User: The target is a bacterial HEPN domain-containing protein: MKHDAAVGNALVLYRLESAGEKLTAAKDLLENKHYKDSVSRSYYAIFTAARALLATRQLDSSKHSGVISLFNQHFVKNGFICKDASKWLERAKLYREQADYGDFYIVSREEAEAQIKSATQFIEEVEKAIEKTK

The starting binder is a nanobody: DVQLVESGGGLVQPGGSLRLSCAASESILRNSFMAWYRQGPGEQRELVAVIVSERLIFYADSVKGRFTISRDNAKNMVYLLMSNLRPEDTAVYYCNRFLKQPWGQGTQVTVSS

Where do they meet?

Advisor: Mainly along two helical stretches of the target. One offers hydrophobic L13, Y14 and L16 beside acidic E17 and E21, and is met chiefly by the binder's CDR1 and CDR3. The other carries E127, K128, I130 and E131, and faces CDR2. Numbering is sequential along each chain, not an antibody scheme. All structures and binding effects here are computed, not measured. Each variant is compared with the template, meaning the best binder so far.

User: Real talk, are F33I and L56F bad news for binding?

Advisor: Yes, predicted binding suffers badly. In the template, F33 in CDR1 lies against target L13, L16 and E17, while L56 in CDR2 rests on target E127, I130, E131 and K134. The variant has no reliable placement. A rigid ring may fit poorly at 56, but the two edits can't be separated.

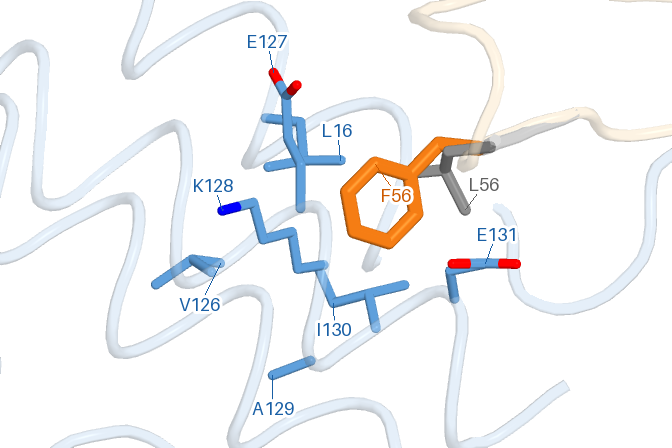
L56F overlaid on the template's pose near target E127, I130 and E131, with the old side chain gray, the new one orange and target residues blue. In every panel, a dashed line is a polar contact in that particular model; the text follows the consensus of the predictions, so the two can differ.

User: Is the binder worse after V52I and L99M?

Advisor: Yes, it is predicted to bind far worse. In CDR3, M99 keeps leucine's contact with target Y14. In CDR2, V52 sits against target E127, whereas I52 only grazes L13, L16 and E127. Binder F33 also loses target L13, and binder L56 loses K134. The extra carbon at 52 may disturb the fit.

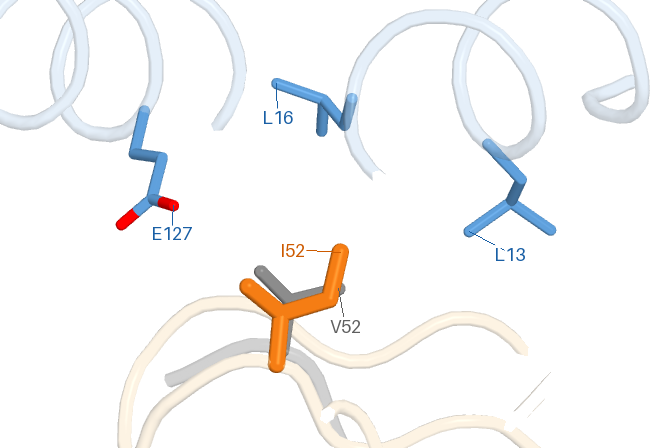
V52I with target L13, L16 and E127.

User: Do R55L and L99G render the binder less effective?

Advisor: No, more effective in the prediction. R55 in CDR2 touches target K128 and E131, putting a positive charge beside the lysine. Neutral L55 lies against target E124 and K128, plausibly relieving that repulsion. Binder S53 gains a hydrogen bond to target E127, although binder L56 loses K134. G99 gives up target Y14, so that contact looks dispensable. Both edits enter the template.

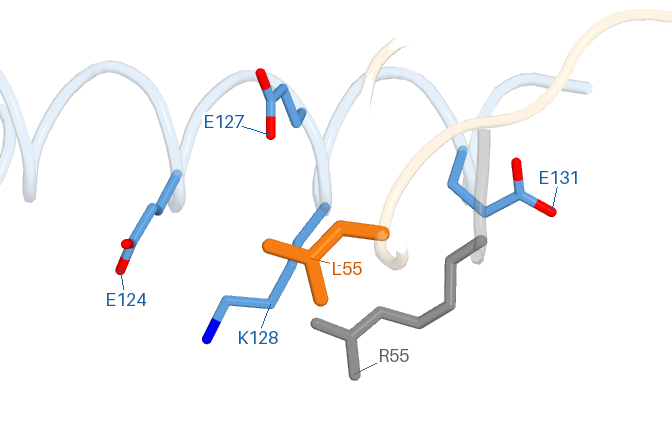
R55L with target E124, E127, K128 and E131.

User: Real talk, do L55Y and L56F spell trouble?

Advisor: Yes, modelled binding drops sharply, with no dependable pose. The template's leucines cover target E124, K128, E127, I130 and E131. Neighboring aromatic rings may be too bulky against this helix.

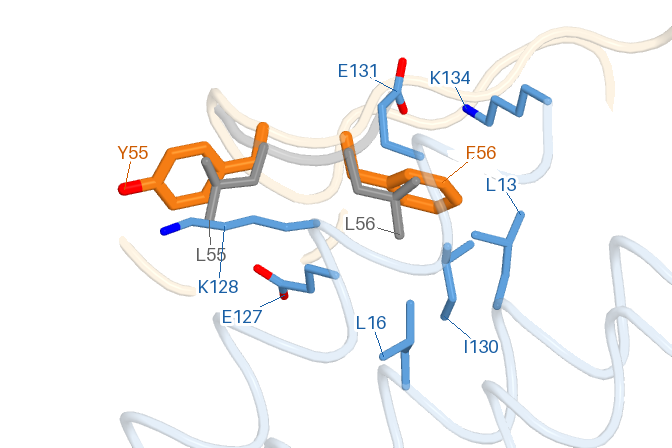
L55Y and L56F near target E127, K128, I130 and E131.

User: Is it a worse binder than the template with V52A and L56S?

Advisor: Yes, far worse by prediction, and it finds no settled position. Both original residues touch target E127, and binder L56 also reaches I130 and E131. Smaller side chains, one of them polar, probably leave too little hydrophobic surface there.

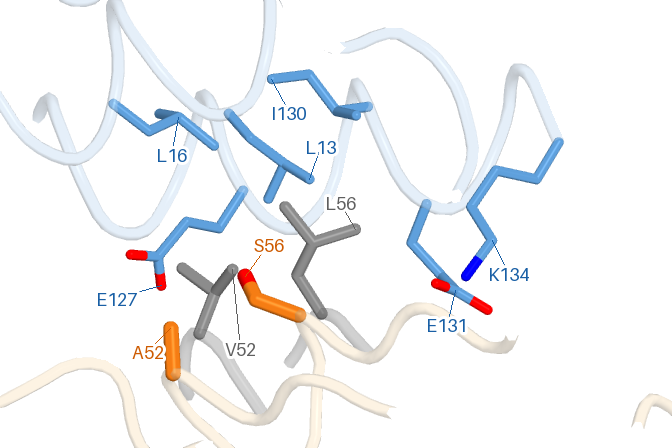
V52A and L56S overlaid on the template's pose near target E127, I130 and E131.

User: Do F33V and K100R make it less effective?

Advisor: No, it is expected to bind better. V33 keeps phenylalanine's contacts with target L16 and E17 and adds a backbone hydrogen bond to E17. In CDR3, R100 preserves lysine's salt bridges to target E17 and E21. Binder N31 now touches target G20 and hydrogen-bonds to T24, while binder V52 reaches L16. The smaller valine may let CDR1 settle closer, though neither edit is tested alone. Both carry forward.

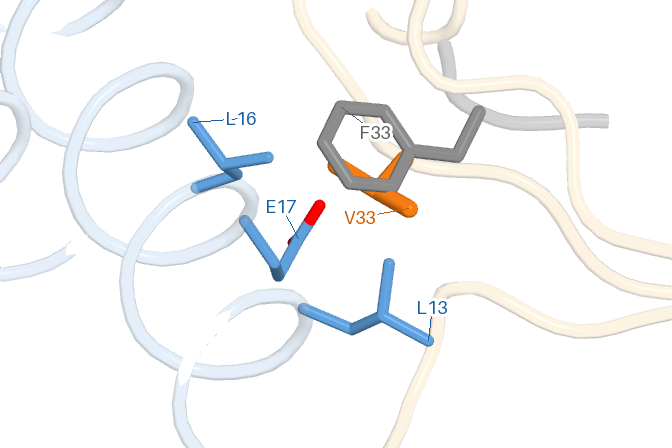
F33V with target L13, L16 and E17.

User: Real talk, are S53T and L55S bad news?

Advisor: Yes, predicted binding falls steeply, and the placement becomes uncertain. In the template's CDR2, S53 hydrogen-bonds to target E127, and L55 covers E124 and K128. Threonine keeps a hydroxyl, but its methyl could hinder that bond, while serine at 55 offers little to cover the target's long side chains.

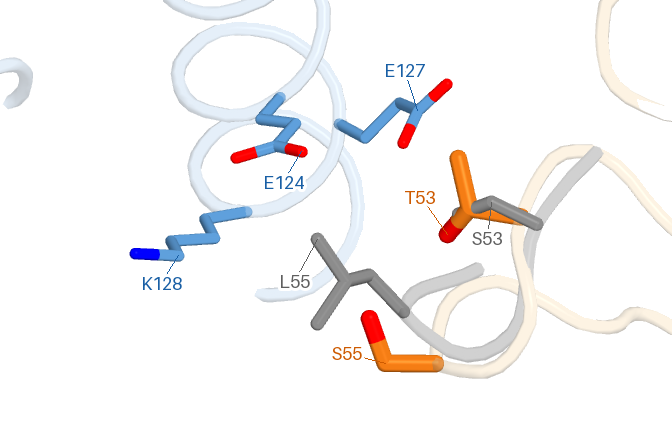
S53T and L55S overlaid on the template's pose near target E124, E127 and K128.

User: Is the binder worse after L29F and F98Y?

Advisor: No, it is predicted to bind better. Position 29 in CDR1 has no persistent target contact before or after. In CDR3, Y98 retains phenylalanine's contacts with target L13 and Y14 and trades A10 for H3, a more polar neighbor that may suit a hydroxyl. Binder R30 gains a backbone hydrogen bond to target T24 and a salt bridge to D28, and binder R97 comes against target E17. An indirect effect of F29 on loop shape is possible. Both edits join the template.

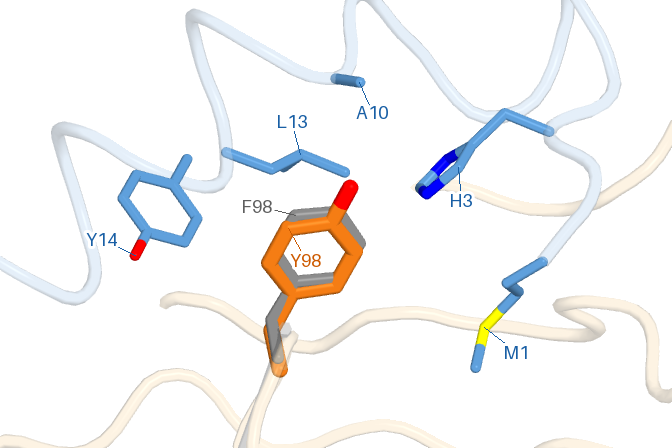
F98Y with target H3, A10, L13 and Y14.

User: Do R97Y and R100H render it less effective?

Advisor: Yes, much less in the model, which gives no trustworthy pose. These CDR3 arginines form salt bridges, R97 with target E17 and R100 with E21. Tyrosine is neutral and histidine mostly so, which probably leaves the acidic patch without its partners.

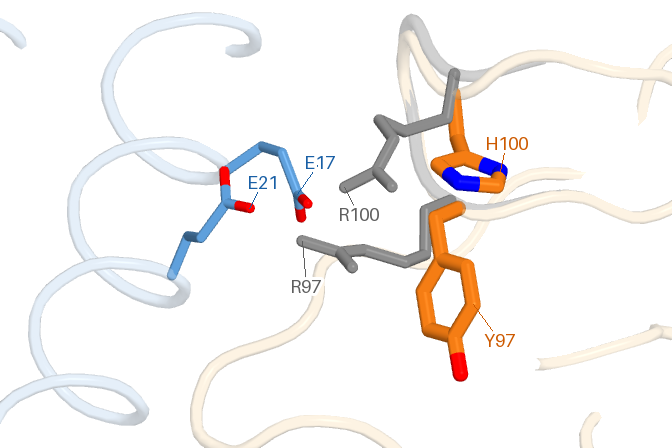
R97Y and R100H overlaid on the template's pose near target E17 and E21.

User: Real talk, do L55F and R97N hurt?

Advisor: Yes, computed binding suffers heavily. F55 touches target E124 and K128 just as leucine does. Short, neutral N97 only brushes target E17, losing the salt bridge, and binder Y98 loses target Y14. An unfavorable pairing of binder D61 with target D4 disappears too, without rescuing the variant. The contacts point toward position 97 but don't clear F55.

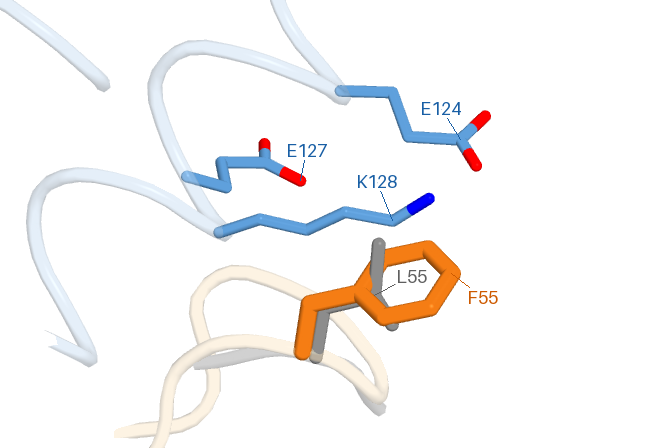
L55F with target E124, E127 and K128.

User: Is it worse than the template after N31G and L55R?

Advisor: Yes, predicted binding is worse. N31 in CDR1 rests on target G20 and L23 and hydrogen-bonds to T24, whereas glycine merely skims G20, E21 and T24. Binder V33 loses its hydrogen bond to target E17, and binder R97 fits less closely against that residue. R55 keeps target E124 and exchanges K128 for a salt bridge with E127, apparently too little to offset a looser CDR1.

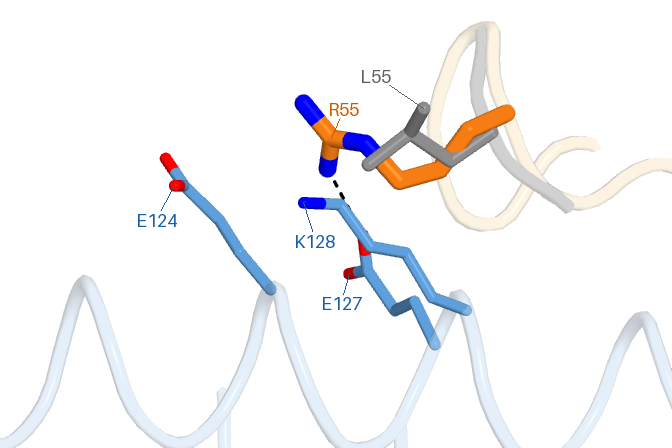
L55R with target E124, E127 and K128.

User: Do R30Y and N31Y make the binder less effective?

Advisor: No, about equally effective by prediction. Y30 still hydrogen-bonds to target T24 but lacks arginine's salt bridge with D28. Y31 spreads over target G20, E21 and T24, giving up L23 and asparagine's hydrogen bond. Binder Y98 gains target A10, while binder V33 loses L16, R97 loosens against E17 and R100 loses its bridge to E21. The aromatic surface may balance these losses. The template stays.

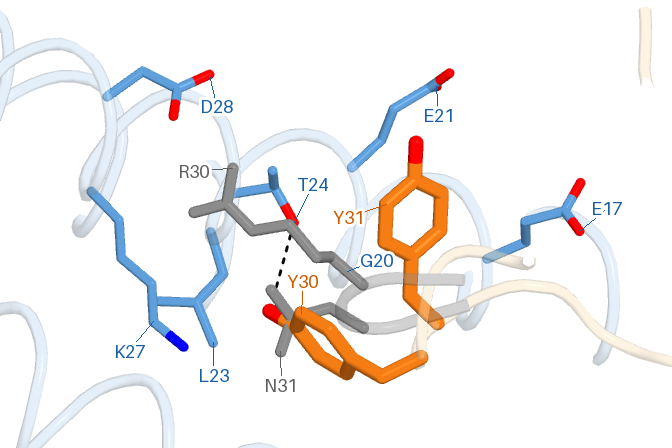
R30Y and N31Y near target G20, E21, T24 and D28.

User: Real talk, are L56Y and Y98H bad news?

Advisor: Yes, expected binding falls a long way, and no convincing pose emerges. The template's L56 nestles against target E127, I130 and E131, and its Y98 covers H3, L13 and Y14. Tyrosine may crowd the first spot, and the smaller, polar histidine may cover the second poorly.

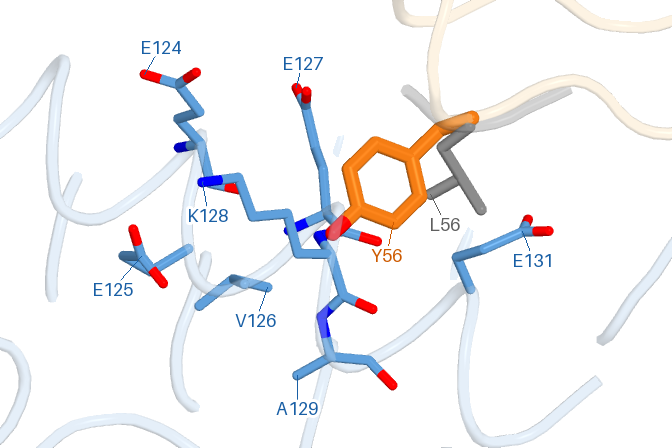
L56Y overlaid on the template's pose near target E127, K128 and E131.

User: Is the binder worse with F58I and R100Y?

Advisor: Yes, far worse in the prediction, with its position unresolved. F58 in CDR2 spans target V7, G8, L13 and K134, which isoleucine may be too small to do. Tyrosine at 100 cannot replace arginine's salt bridge to target E21. Either edit could be responsible.

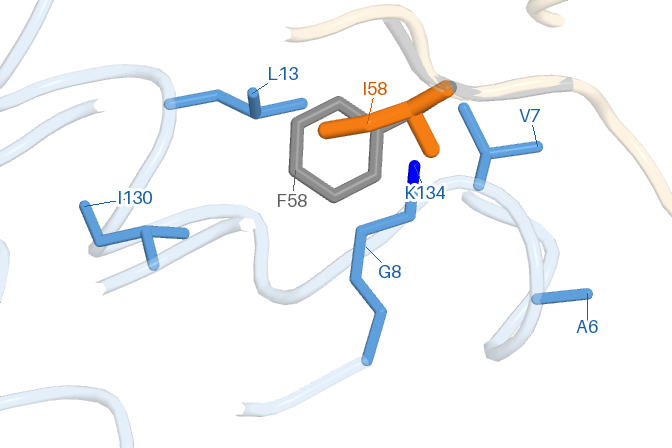
F58I overlaid on the template's pose near target V7, G8, L13 and K134.

User: Do R97H and Y98R render it less effective?

Advisor: Yes, it is predicted to be much less effective and has no reliable pose. H97 probably can't sustain arginine's bridge to target E17. R98 brings charge to where tyrosine covers target H3, L13 and Y14, a largely hydrophobic surface. Moving the arginine along by one position evidently doesn't compensate.

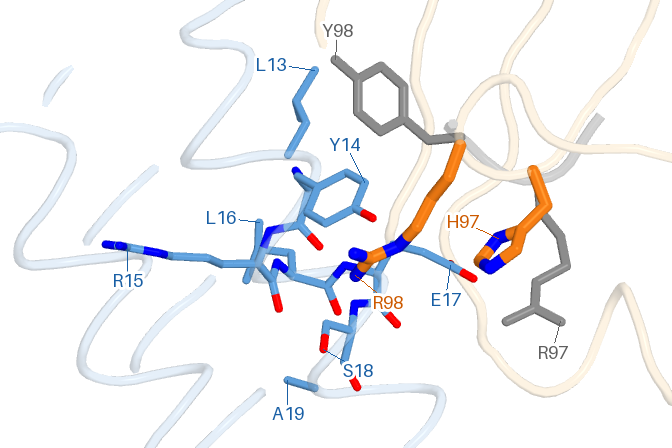
R97H and Y98R overlaid on the template's pose near target L13, Y14 and E17.

User: Which design comes out best overall?

Advisor: The template carrying L29F, F33V, R55L, F98Y, L99G and K100R: DVQLVESGGGLVQPGGSLRLSCAASESIFRNSVMAWYRQGPGEQRELVAVIVSELLIFYADSVKGRFTISRDNAKNMVYLLMSNLRPEDTAVYYCNRYGRQPWGQGTQVTVSS

It is predicted to bind far better than the start, with a confidently modelled interface.

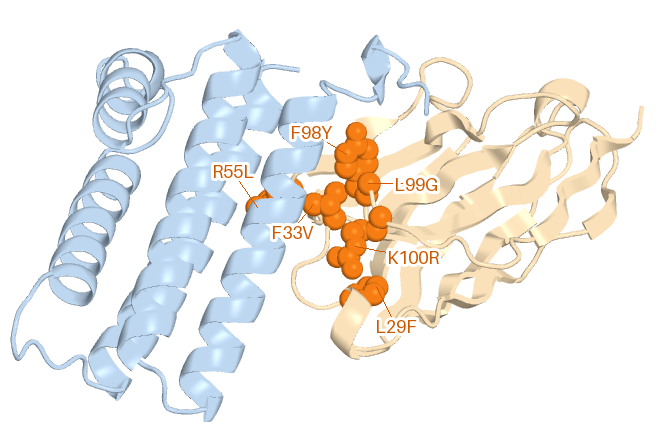
The final complex, with the target pale blue, the binder pale orange and side chains that differ from the start as orange spheres.

User: What does this target want from a binder?

Advisor: The predictions favor positive charge facing target E17 and E21, supplied by binder R97 and R100, beside hydrophobic cover for target L13 and L16 from binder V33, V50, V52, F58 and Y98. On the other helix, they favor leucines at binder 55 and 56, with S53 hydrogen-bonding to target E127. Binder 30 and 31 can meet the region around target T24 with either arginine and asparagine or a pair of tyrosines, and binder 99 needs no side chain.

They disfavor removing the charge at binder 97, resizing 52, replacing either CDR2 leucine, shrinking 58, using glycine at 31, and putting histidine or arginine at 98. Because every variant pairs two edits, these preferences are inferences about individual positions.